Engineer: The target is a flavodoxin domain from Corynebacterium, with this sequence: MATVYIRYKSAYSSTRHYAERLAELLGTEAYDLSIPVPDDGEPVVVLSYVHGPKIPAATCVSELHARASAPRPLAAVAVGMTPIDVAEEKDQLLELVPAECARFYLSGDLIYSTMQAKHKAIMTSIVTALRFKPKRNQGEQNIVDSYNVDTRTMDFAQLAPIVEWATRR

The starting design is an 81-residue minibinder: MSKIEKLAKKLEDASDDLGENFAEYEKDPDNPEKKKKAEKYRDAAISYVRDLLKDFKDDITEDQRKSLETAFKMLTNIPFN

This is the structural model for those sequences.
Amino acid sequence: MATVYIRYKSAYSSTRHYAERLAELLGTEAYDLSIPVPDDGEPVVVLSYVHGPKIPAATCVSELHARASAPRPLAAVAVGMTPIDVAEEKDQLLELVPAECARFYLSGDLIYSTMQAKHKAIMTSIVTALRFKPKRNQGEQNIVDSYNVDTRTMDFAQLAPIVEWATRR
Amino acid sequence: MSKIEKLAKKLEDASDDLGENFAEYEKDPDNPEKKKKAEKYRDAAISYVRDLLKDFKDDITEDQRKSLETAFKMLTNIPFN
């Protein structure tokens, strides 16, 4: 069991499910990132879905780093449609978070069959834009290829390095 | 980047911002500032789709055209008006 704060931002369910499973494994609760984190030096893990040039988890971790009264362990977790070995090699978070912050990548689900129409509208617009992009990275290509299909790449085993990081104290 | 690619990038960015801001609006649906911000990005995305359909009519593929038409229809039907 570890004292760690877990926060997530997700319009879609796979990031929330990873955050909830991580909380279960660590004996704590996960909350939306709108819930403040106490300034008590305890570790923080922030999870968000990767879609576009910004990663909300990276912004949150950077702000926590800047505001902390003393150094604290911070980890940013990017959930996306890129296989985790490819995401780790690209390491998009590296340029977005302070060097001392841990960075992790998870692969998520994209489930159109249960998606609310309002969210499907947004995804359809994103996919449409990507169809004009001459060279798509693997995550972007997977988003295009999985349009209107249920794609399940979530694997809770991928949380193991994050659990190890959070409990190493 | 070509003019089409620049406009498509604007569509991508507006669609990403719509996703984020619509989620914030859903958490606080009585907040008129959050509603207005999400509507701004929805309207921007619709405008870019329309511009691609109109201004590049002869330069887009049939699959791209169908995708744009579907996106236009679905974006206009997002329920917060």
């Amino acid at each position: 069991m570890a004292t760690v704060y877990i926060r997530y931002k997700s319009a879609y369910s796979s990031t929330r499910h990873y955050a909830e499973r991580l909380a279960e494994l660590l004996g704590t609760e996960a909350y939306d990132l709108s819930i403040p984190v106490p300034d008590d030096g305890e570790p923080v893990v922030v999870l968000s879905y990767v879609h576009g040039p910004k990663i909300p988890a990276a912004t949150c971790v950077s702000e926590l780093h800047a505001r902390a009264s003393a150094p604290r362990p911070l980890a940013a977790v990017a959930v996306g449609m890129t296989p985790i070995d490819v995401a780790e090699e690209k390491d998009q978070l590296l340029e977005l978070v302070p060097a001392e912050c841990a960075r992790f990548y998870l692969s998520g689900d994209l489930i159109y069959s249960t998606m609310q129409a309002k969210h499907k509208a947004i995804m359809t617009s994103i996919v449409t834009a990507l169809r004009f992009k001459p060279k798509r990275n693997q995550g972007e290509q997977n988003i295009v290829d999985s349009y209107n299909v249920d794609t399940r790449t979530m694997d809770f085993a991928q949380l193991a390095p994050i659990v190890e990081w959070a409990t190493r104290r | 980047m070509s003019k089409i690619e620049k406009l498509a990038k604007k569509l991508e960015d507006a669609s990403d911002d719509l996703g984020e801001n619509f989620a914030e609006y859903e958490k606080d649906p009585d907040n008129p500032e959050k509603k207005k911000k999400a509507e701004k990005y929805r309207d921007a995305a619709i405008s870019y789709v329309r511009d691609l359909l109109k201004d590049f009519k002869d330069d887009i593929t049939e699959d791209q055209r169908k995708s744009l038409e579907t996106a236009f229809k679905m974006l206009t039907n997002i329920p917060f008006n």

Where does it sit?

Analyst: Its first and third helices lie against the target helix running from Lys118 to Phe132, and the first also reaches target Lys9, Asp32 and His51. All the structures and binding effects here are computed rather than measured. Each mutant is compared with the template, the best design up to that point.

Engineer: What does Glu12Ala/Pro79Gln do to the binder?

Analyst: It is computed to be neutral, so the template stays. Ala12 removes a negative charge near target Glu140 but only grazes target Ala129, which the glutamate rests against. Gln79 loses proline's faint contact with target Lys118.

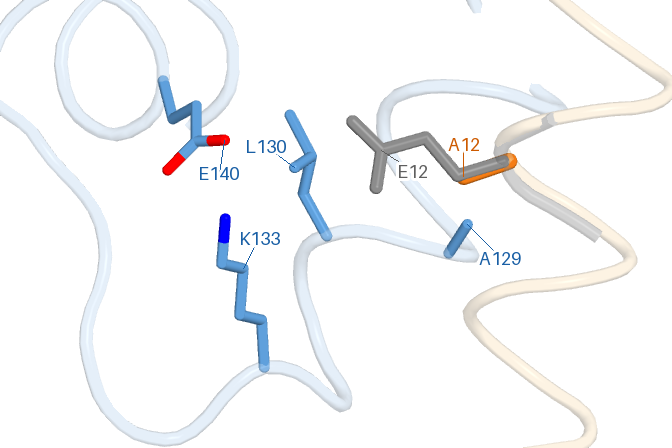
Glu12Ala, with the old side chain gray, the new one orange, and target Ala129, Lys133 and Glu140 blue. Dashes in these pictures mark polar contacts in a single prediction; the text follows the consensus of the predictions, so the two can differ.

Engineer: And Ser15Gln?

Analyst: That change is computed to be unfavorable. Glutamine keeps serine's hydrogen bond to target Ser125 and adds bonds to the target backbone, but binder Glu12 and Asp16 lose their packing against target Ala129 and His51. The longer side chain may push its neighbors off the surface.

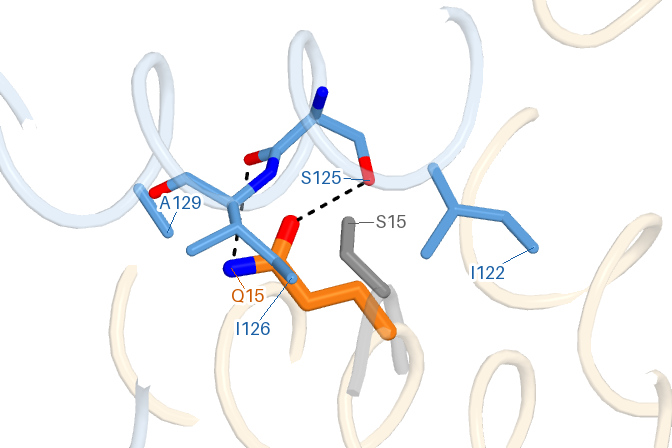
Ser15Gln beside target Ser125 and Ile126.

Engineer: How does Phe22Tyr/Leu75Lys fare?

Analyst: It is computed to be strongly unfavorable. In the template, Phe22 lies against target Lys118 and Ile122, and Leu75 against target Ser125. The mutant cannot be placed reliably, so its contacts are unknown. Added polarity may be the trouble, but neither change can be singled out.

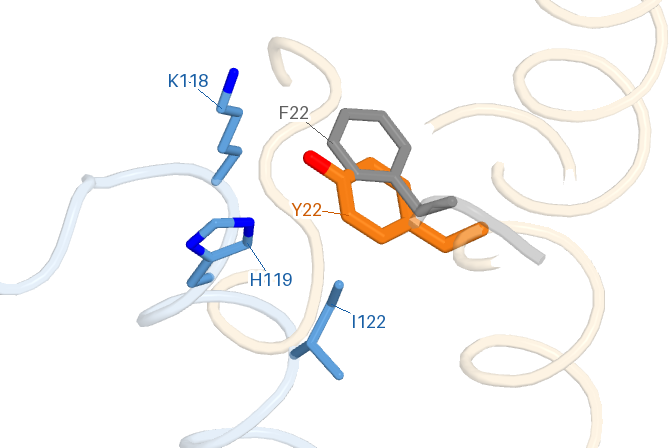
Phe22Tyr laid onto the template's pose, near target Lys118, His119 and Ile122.

Engineer: What about Glu12Ser/Leu18Ala?

Analyst: The computed effect is neutral, and neither change is kept. Both shorter side chains draw back, Ser12 from target Ala129 and Ala18 from target Ile122, suggesting that the original contacts contribute little.

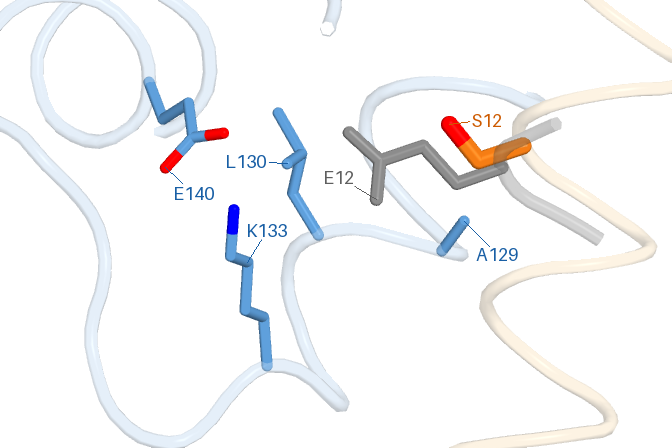
Glu12Ser near target Ala129 and Glu140.

Engineer: What happens with Asp16Tyr?

Analyst: This mutant is computed to be favorable and becomes the template. Aspartate touches target His51, whereas tyrosine spans target His51, Gly52 and Ile126. The broad ring probably helps by covering nonpolar surface between the loop and the helix. Binder Glu12 also gains a salt bridge to target Lys133.

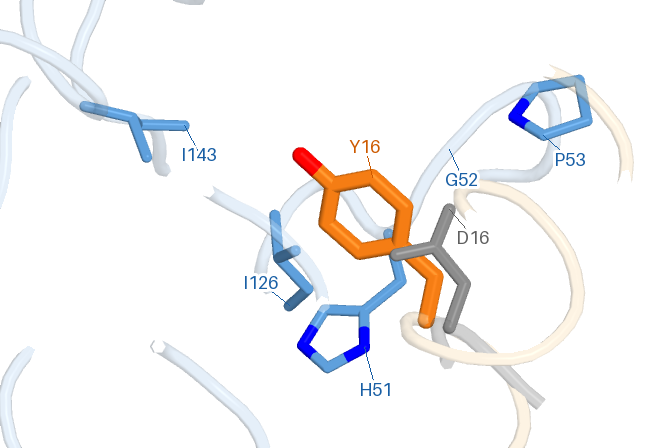
Asp16Tyr with target His51, Gly52 and Ile126.

Engineer: And Gly19Met/Leu75Ile?

Analyst: The pair is computed to be favorable, and both changes carry forward. Gly19 hardly reaches target Ile122, while methionine settles against target Ala11, Tyr12, His51 and Ile122. Ile75 makes lighter contact with target Ser125 than leucine does. Filling the space beside glycine is the likelier explanation, though the changes are not separated.

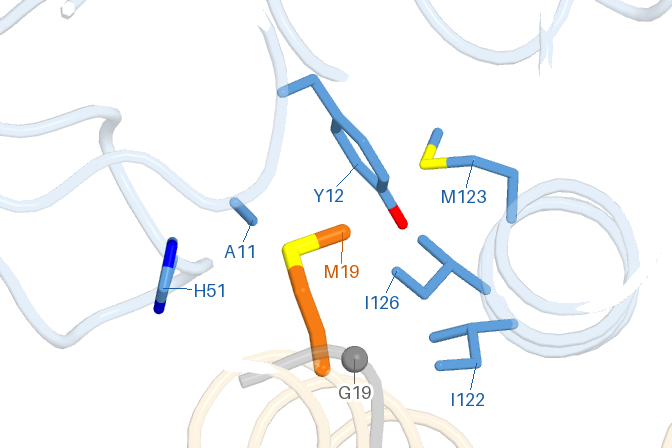
Gly19Met among target Ala11, Tyr12, His51 and Ile122.

Engineer: What comes of Tyr16Lys/Glu24Asp?

Analyst: It is computed to be unfavorable. Lys16 still touches target Ile126 but gives up the ring's contacts with target His51 and Gly52, a plausible cause. Asp24 forms a salt bridge with target Lys9 as binder Glu20 loses its own.

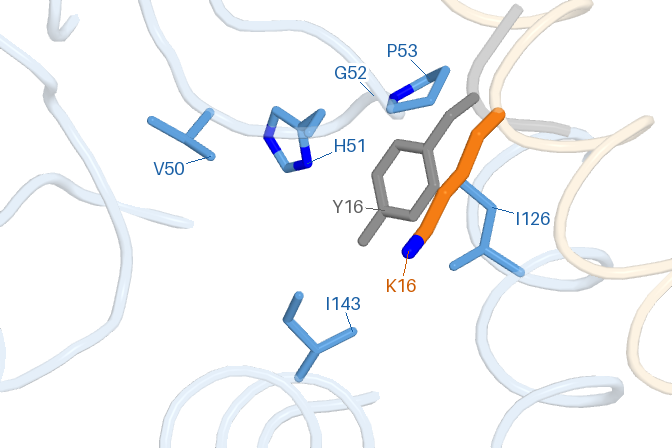
Tyr16Lys beside target His51, Gly52 and Ile126.

Engineer: How about Glu20Arg/Thr70Val?

Analyst: Together they are computed to be unfavorable. Arg20 hydrogen-bonds to the backbone of target His51, but the charge reversal removes the salt bridge to target Lys9 and may introduce repulsion. Binder position 70 only brushes target Thr124 either way, while neighboring Ala71 loses its packing there.

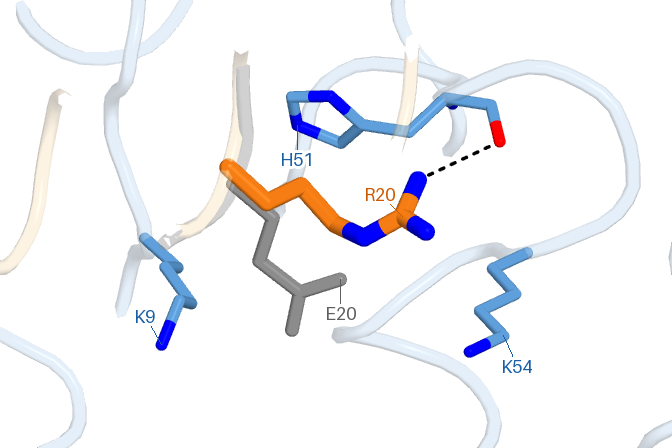
Glu20Arg near target Lys9, His51 and Lys54.

Engineer: What does Ser15Tyr/Met19Leu do?

Analyst: This pair is computed to be strongly unfavorable. Tyr15 reaches target Ala129 but forfeits the hydrogen bond to target Ser125. Leu19 trades target Ala11 and His51 for Ile126. Binder Ser67 also loses its hydrogen bonds to target Thr128, so the disturbance seems to spread to the third helix.

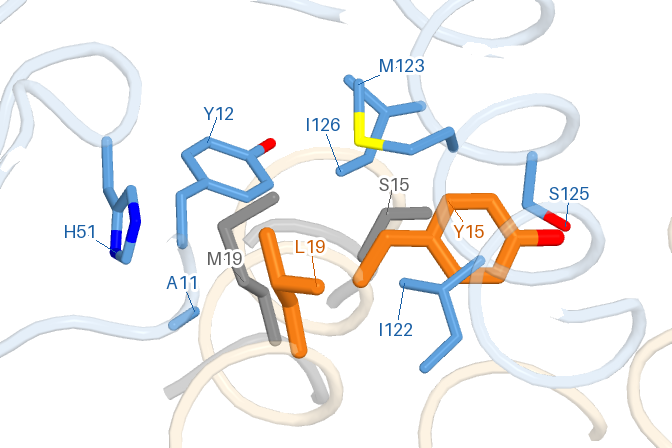
Ser15Tyr/Met19Leu with target Tyr12, His51, Ile122, Ser125 and Ile126.

Engineer: And Ile4Val/Glu12Leu?

Analyst: The result is computed to be neutral, leaving the template as it is. Val4 meets target Phe132, as isoleucine does. Leu12 gives up the salt bridge to target Lys133 but adds contact with target Ile126 and removes the like charge near target Glu140. Those effects may cancel.

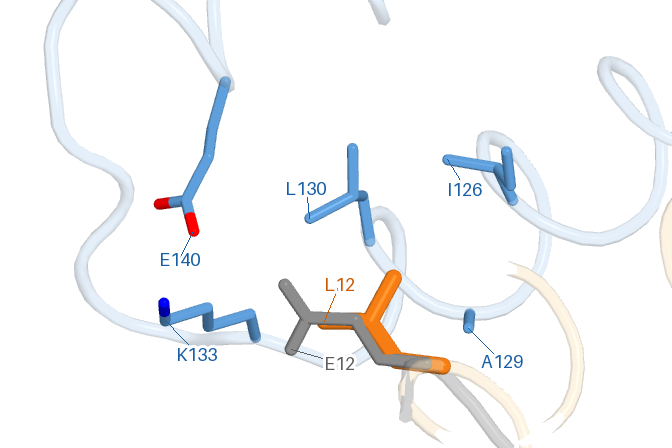
Glu12Leu among target Ile126, Ala129, Leu130 and Lys133.

Engineer: What about Asp13Met/Leu18Ala?

Analyst: Computed to be favorable, this mutant becomes the template. Asp13 has no stable target contact, whereas Met13 lies against target Lys54, whose hydrocarbon stem can suit a nonpolar partner. Ala18 retains contact with target Ile122, and binder Met19 shifts from target Ala11 toward His119 and Met123. Alanine may let the helix settle differently, but neither change is isolated.

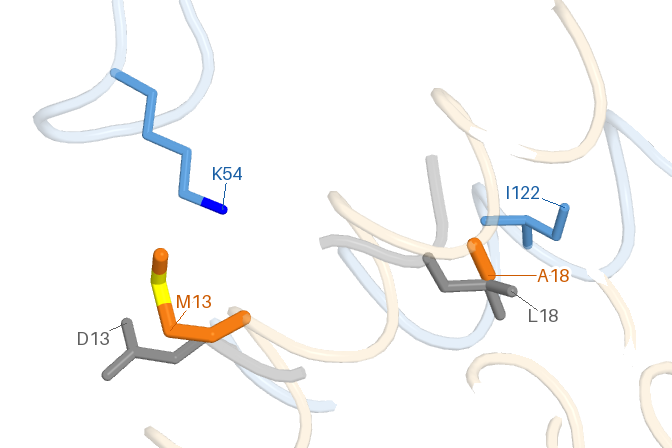
Asp13Met/Leu18Ala with target Lys54 and Ile122.

Engineer: How does Lys27His fare?

Analyst: The change is computed to be unfavorable. Lysine forms a salt bridge with target Asp32, while the shorter, mostly uncharged histidine merely skims target Ser10. Losing that charge pair is the likely cost.

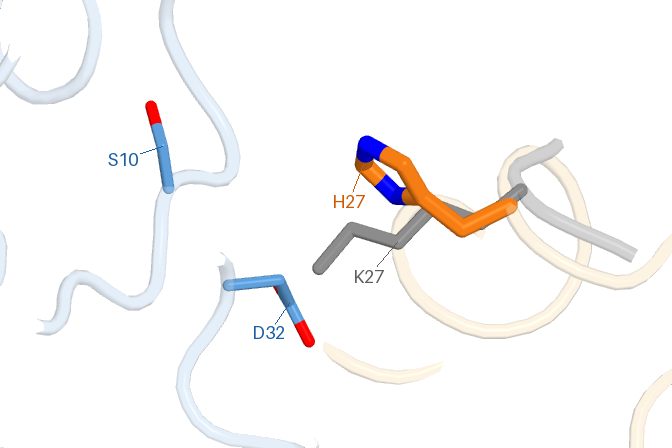
Lys27His near target Ser10 and Asp32.

Engineer: And Glu12Asp/Ser15Asn?

Analyst: That combination is computed to be unfavorable. Asp12 falls short of target Leu130 and Lys133. Asn15 still hydrogen-bonds to target Ser125, but binder Ala18 and Met19 lose contact with target Ile122 and His51, respectively. As with glutamine, extra size at position 15 may unsettle its neighbors, although Asp12 could share the blame.

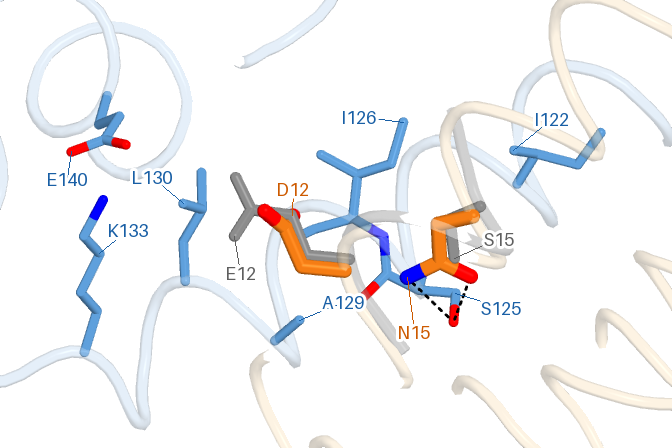
Glu12Asp/Ser15Asn beside target Ser125, Ile126, Leu130 and Lys133.

Engineer: What happens with Asp17Glu/Ser67Gly?

Analyst: It is computed to be neutral and is not adopted. Either acid at binder position 17 pairs with target Lys54. Gly67 keeps the backbone hydrogen bond to target Thr128 but loses serine's side-chain bonds to target Thr128 and Arg131, which therefore look dispensable.

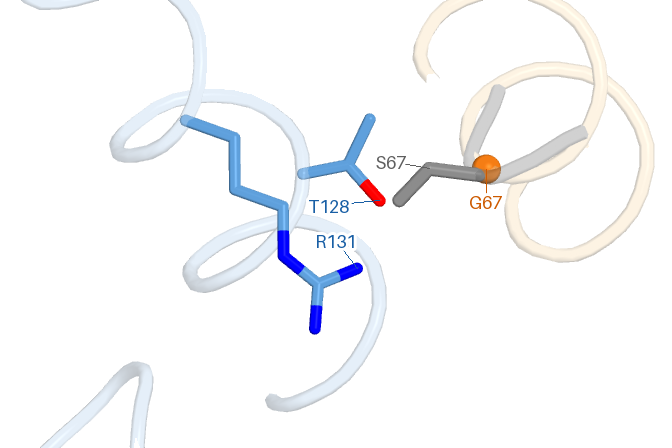
Ser67Gly with target Thr128 and Arg131.

Engineer: How about Ile4Val/Glu20Asp?

Analyst: The computed outcome is neutral, so the template stands. Val4 again touches target Phe132, and Asp20 has no lasting target contact. Losing the salt bridge to target Lys9 thus seems tolerable, and probably does not by itself explain Glu20Arg/Thr70Val.

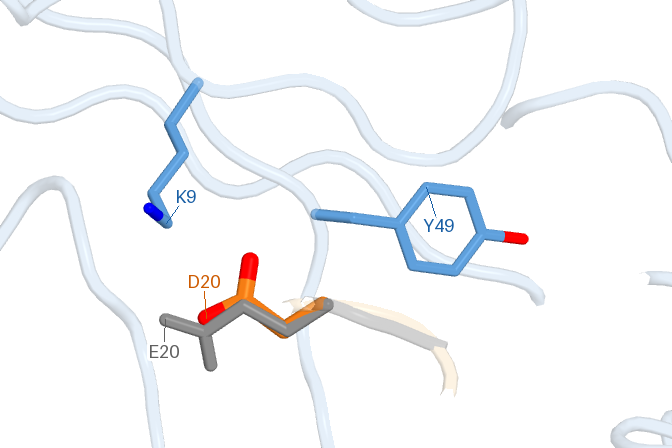
Glu20Asp near target Lys9 and Tyr49.

Engineer: What does Ser15Met/Leu68Met do?

Analyst: It is computed to be strongly unfavorable. Met68 preserves leucine's contacts with target Thr128 and Phe132. Met15 reaches target Ile122 but loses the hydrogen bond to target Ser125, while binder Glu12 and Ala18 lose packing. That points to crowding at position 15, without clearing Met68.

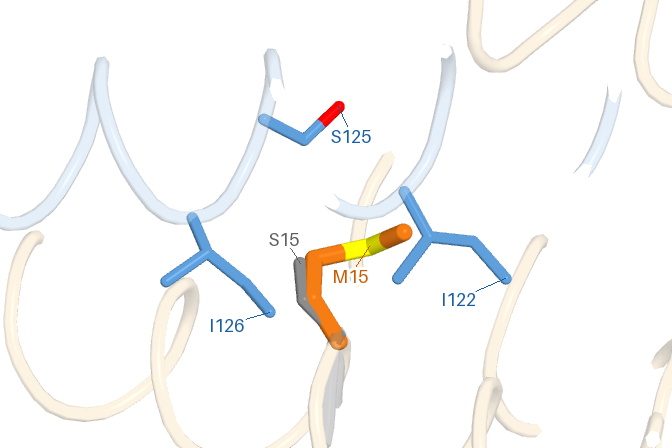
Ser15Met among target Ile122, Ser125 and Ile126.

Engineer: And Met74Leu?

Analyst: This change is computed to be neutral and is not kept. Leucine holds methionine's contacts with target Ala121 and Thr124 and drops the one with target Lys120, which apparently matters little.

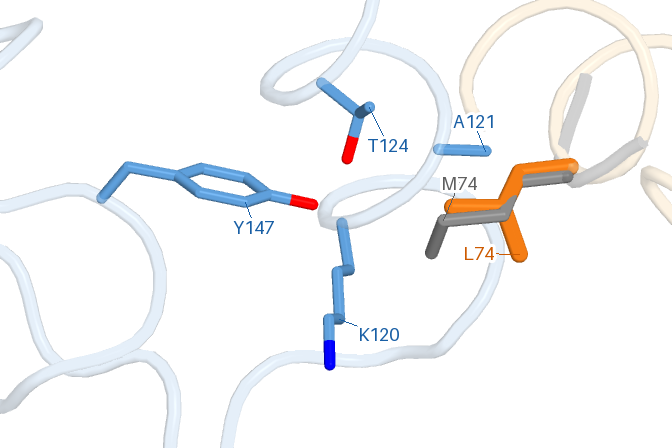
Met74Leu beside target Lys120, Ala121 and Thr124.

Engineer: Which design is best overall?

Analyst: The template carrying Asp13Met/Asp16Tyr/Leu18Ala/Gly19Met/Leu75Ile. It is computed to be far more favorable than the start, and its interface is predicted with confidence. Its sequence is: MSKIEKLAKKLEMASYDAMENFAEYEKDPDNPEKKKKAEKYRDAAISYVRDLLKDFKDDITEDQRKSLETAFKMITNIPFN

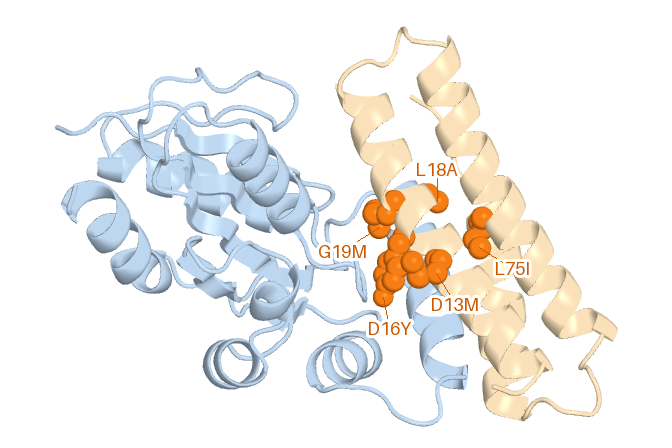
The final complex, with the target pale blue, the binder pale orange and the side chains that differ from the start as orange spheres.

Engineer: So what does this target want from a binder?

Analyst: The predictions favor a first helix that fills the space between the target's helix and its neighboring loops. That means an aromatic ring at binder position 16, against target His51 and Ile126, and probably a long, flexible nonpolar side chain at 19, reaching target Tyr12, Ile122 and Met123. Met13 with Ala18 is favored as a pair. Binder position 15 does best as serine, small and hydrogen-bonded to target Ser125. Every mutant with something larger there is computed to be unfavorable, though only glutamine appears alone.

At the edge, the predictions favor a positive charge at binder position 27, facing target Asp32, and the best design keeps acids opposite target Lys9, Lys54 and Lys118. Binder Ile4, Ile60 and Leu68 give target Phe132 nonpolar surroundings, while binder positions 4, 12, 17, 67 and 74 tolerate some variation.

The clearest thing to avoid is bulk at binder position 15. With less certainty, because they come from paired changes, the predictions also argue against positive charges at 16 and 20, and against making 22 and 75 more polar together.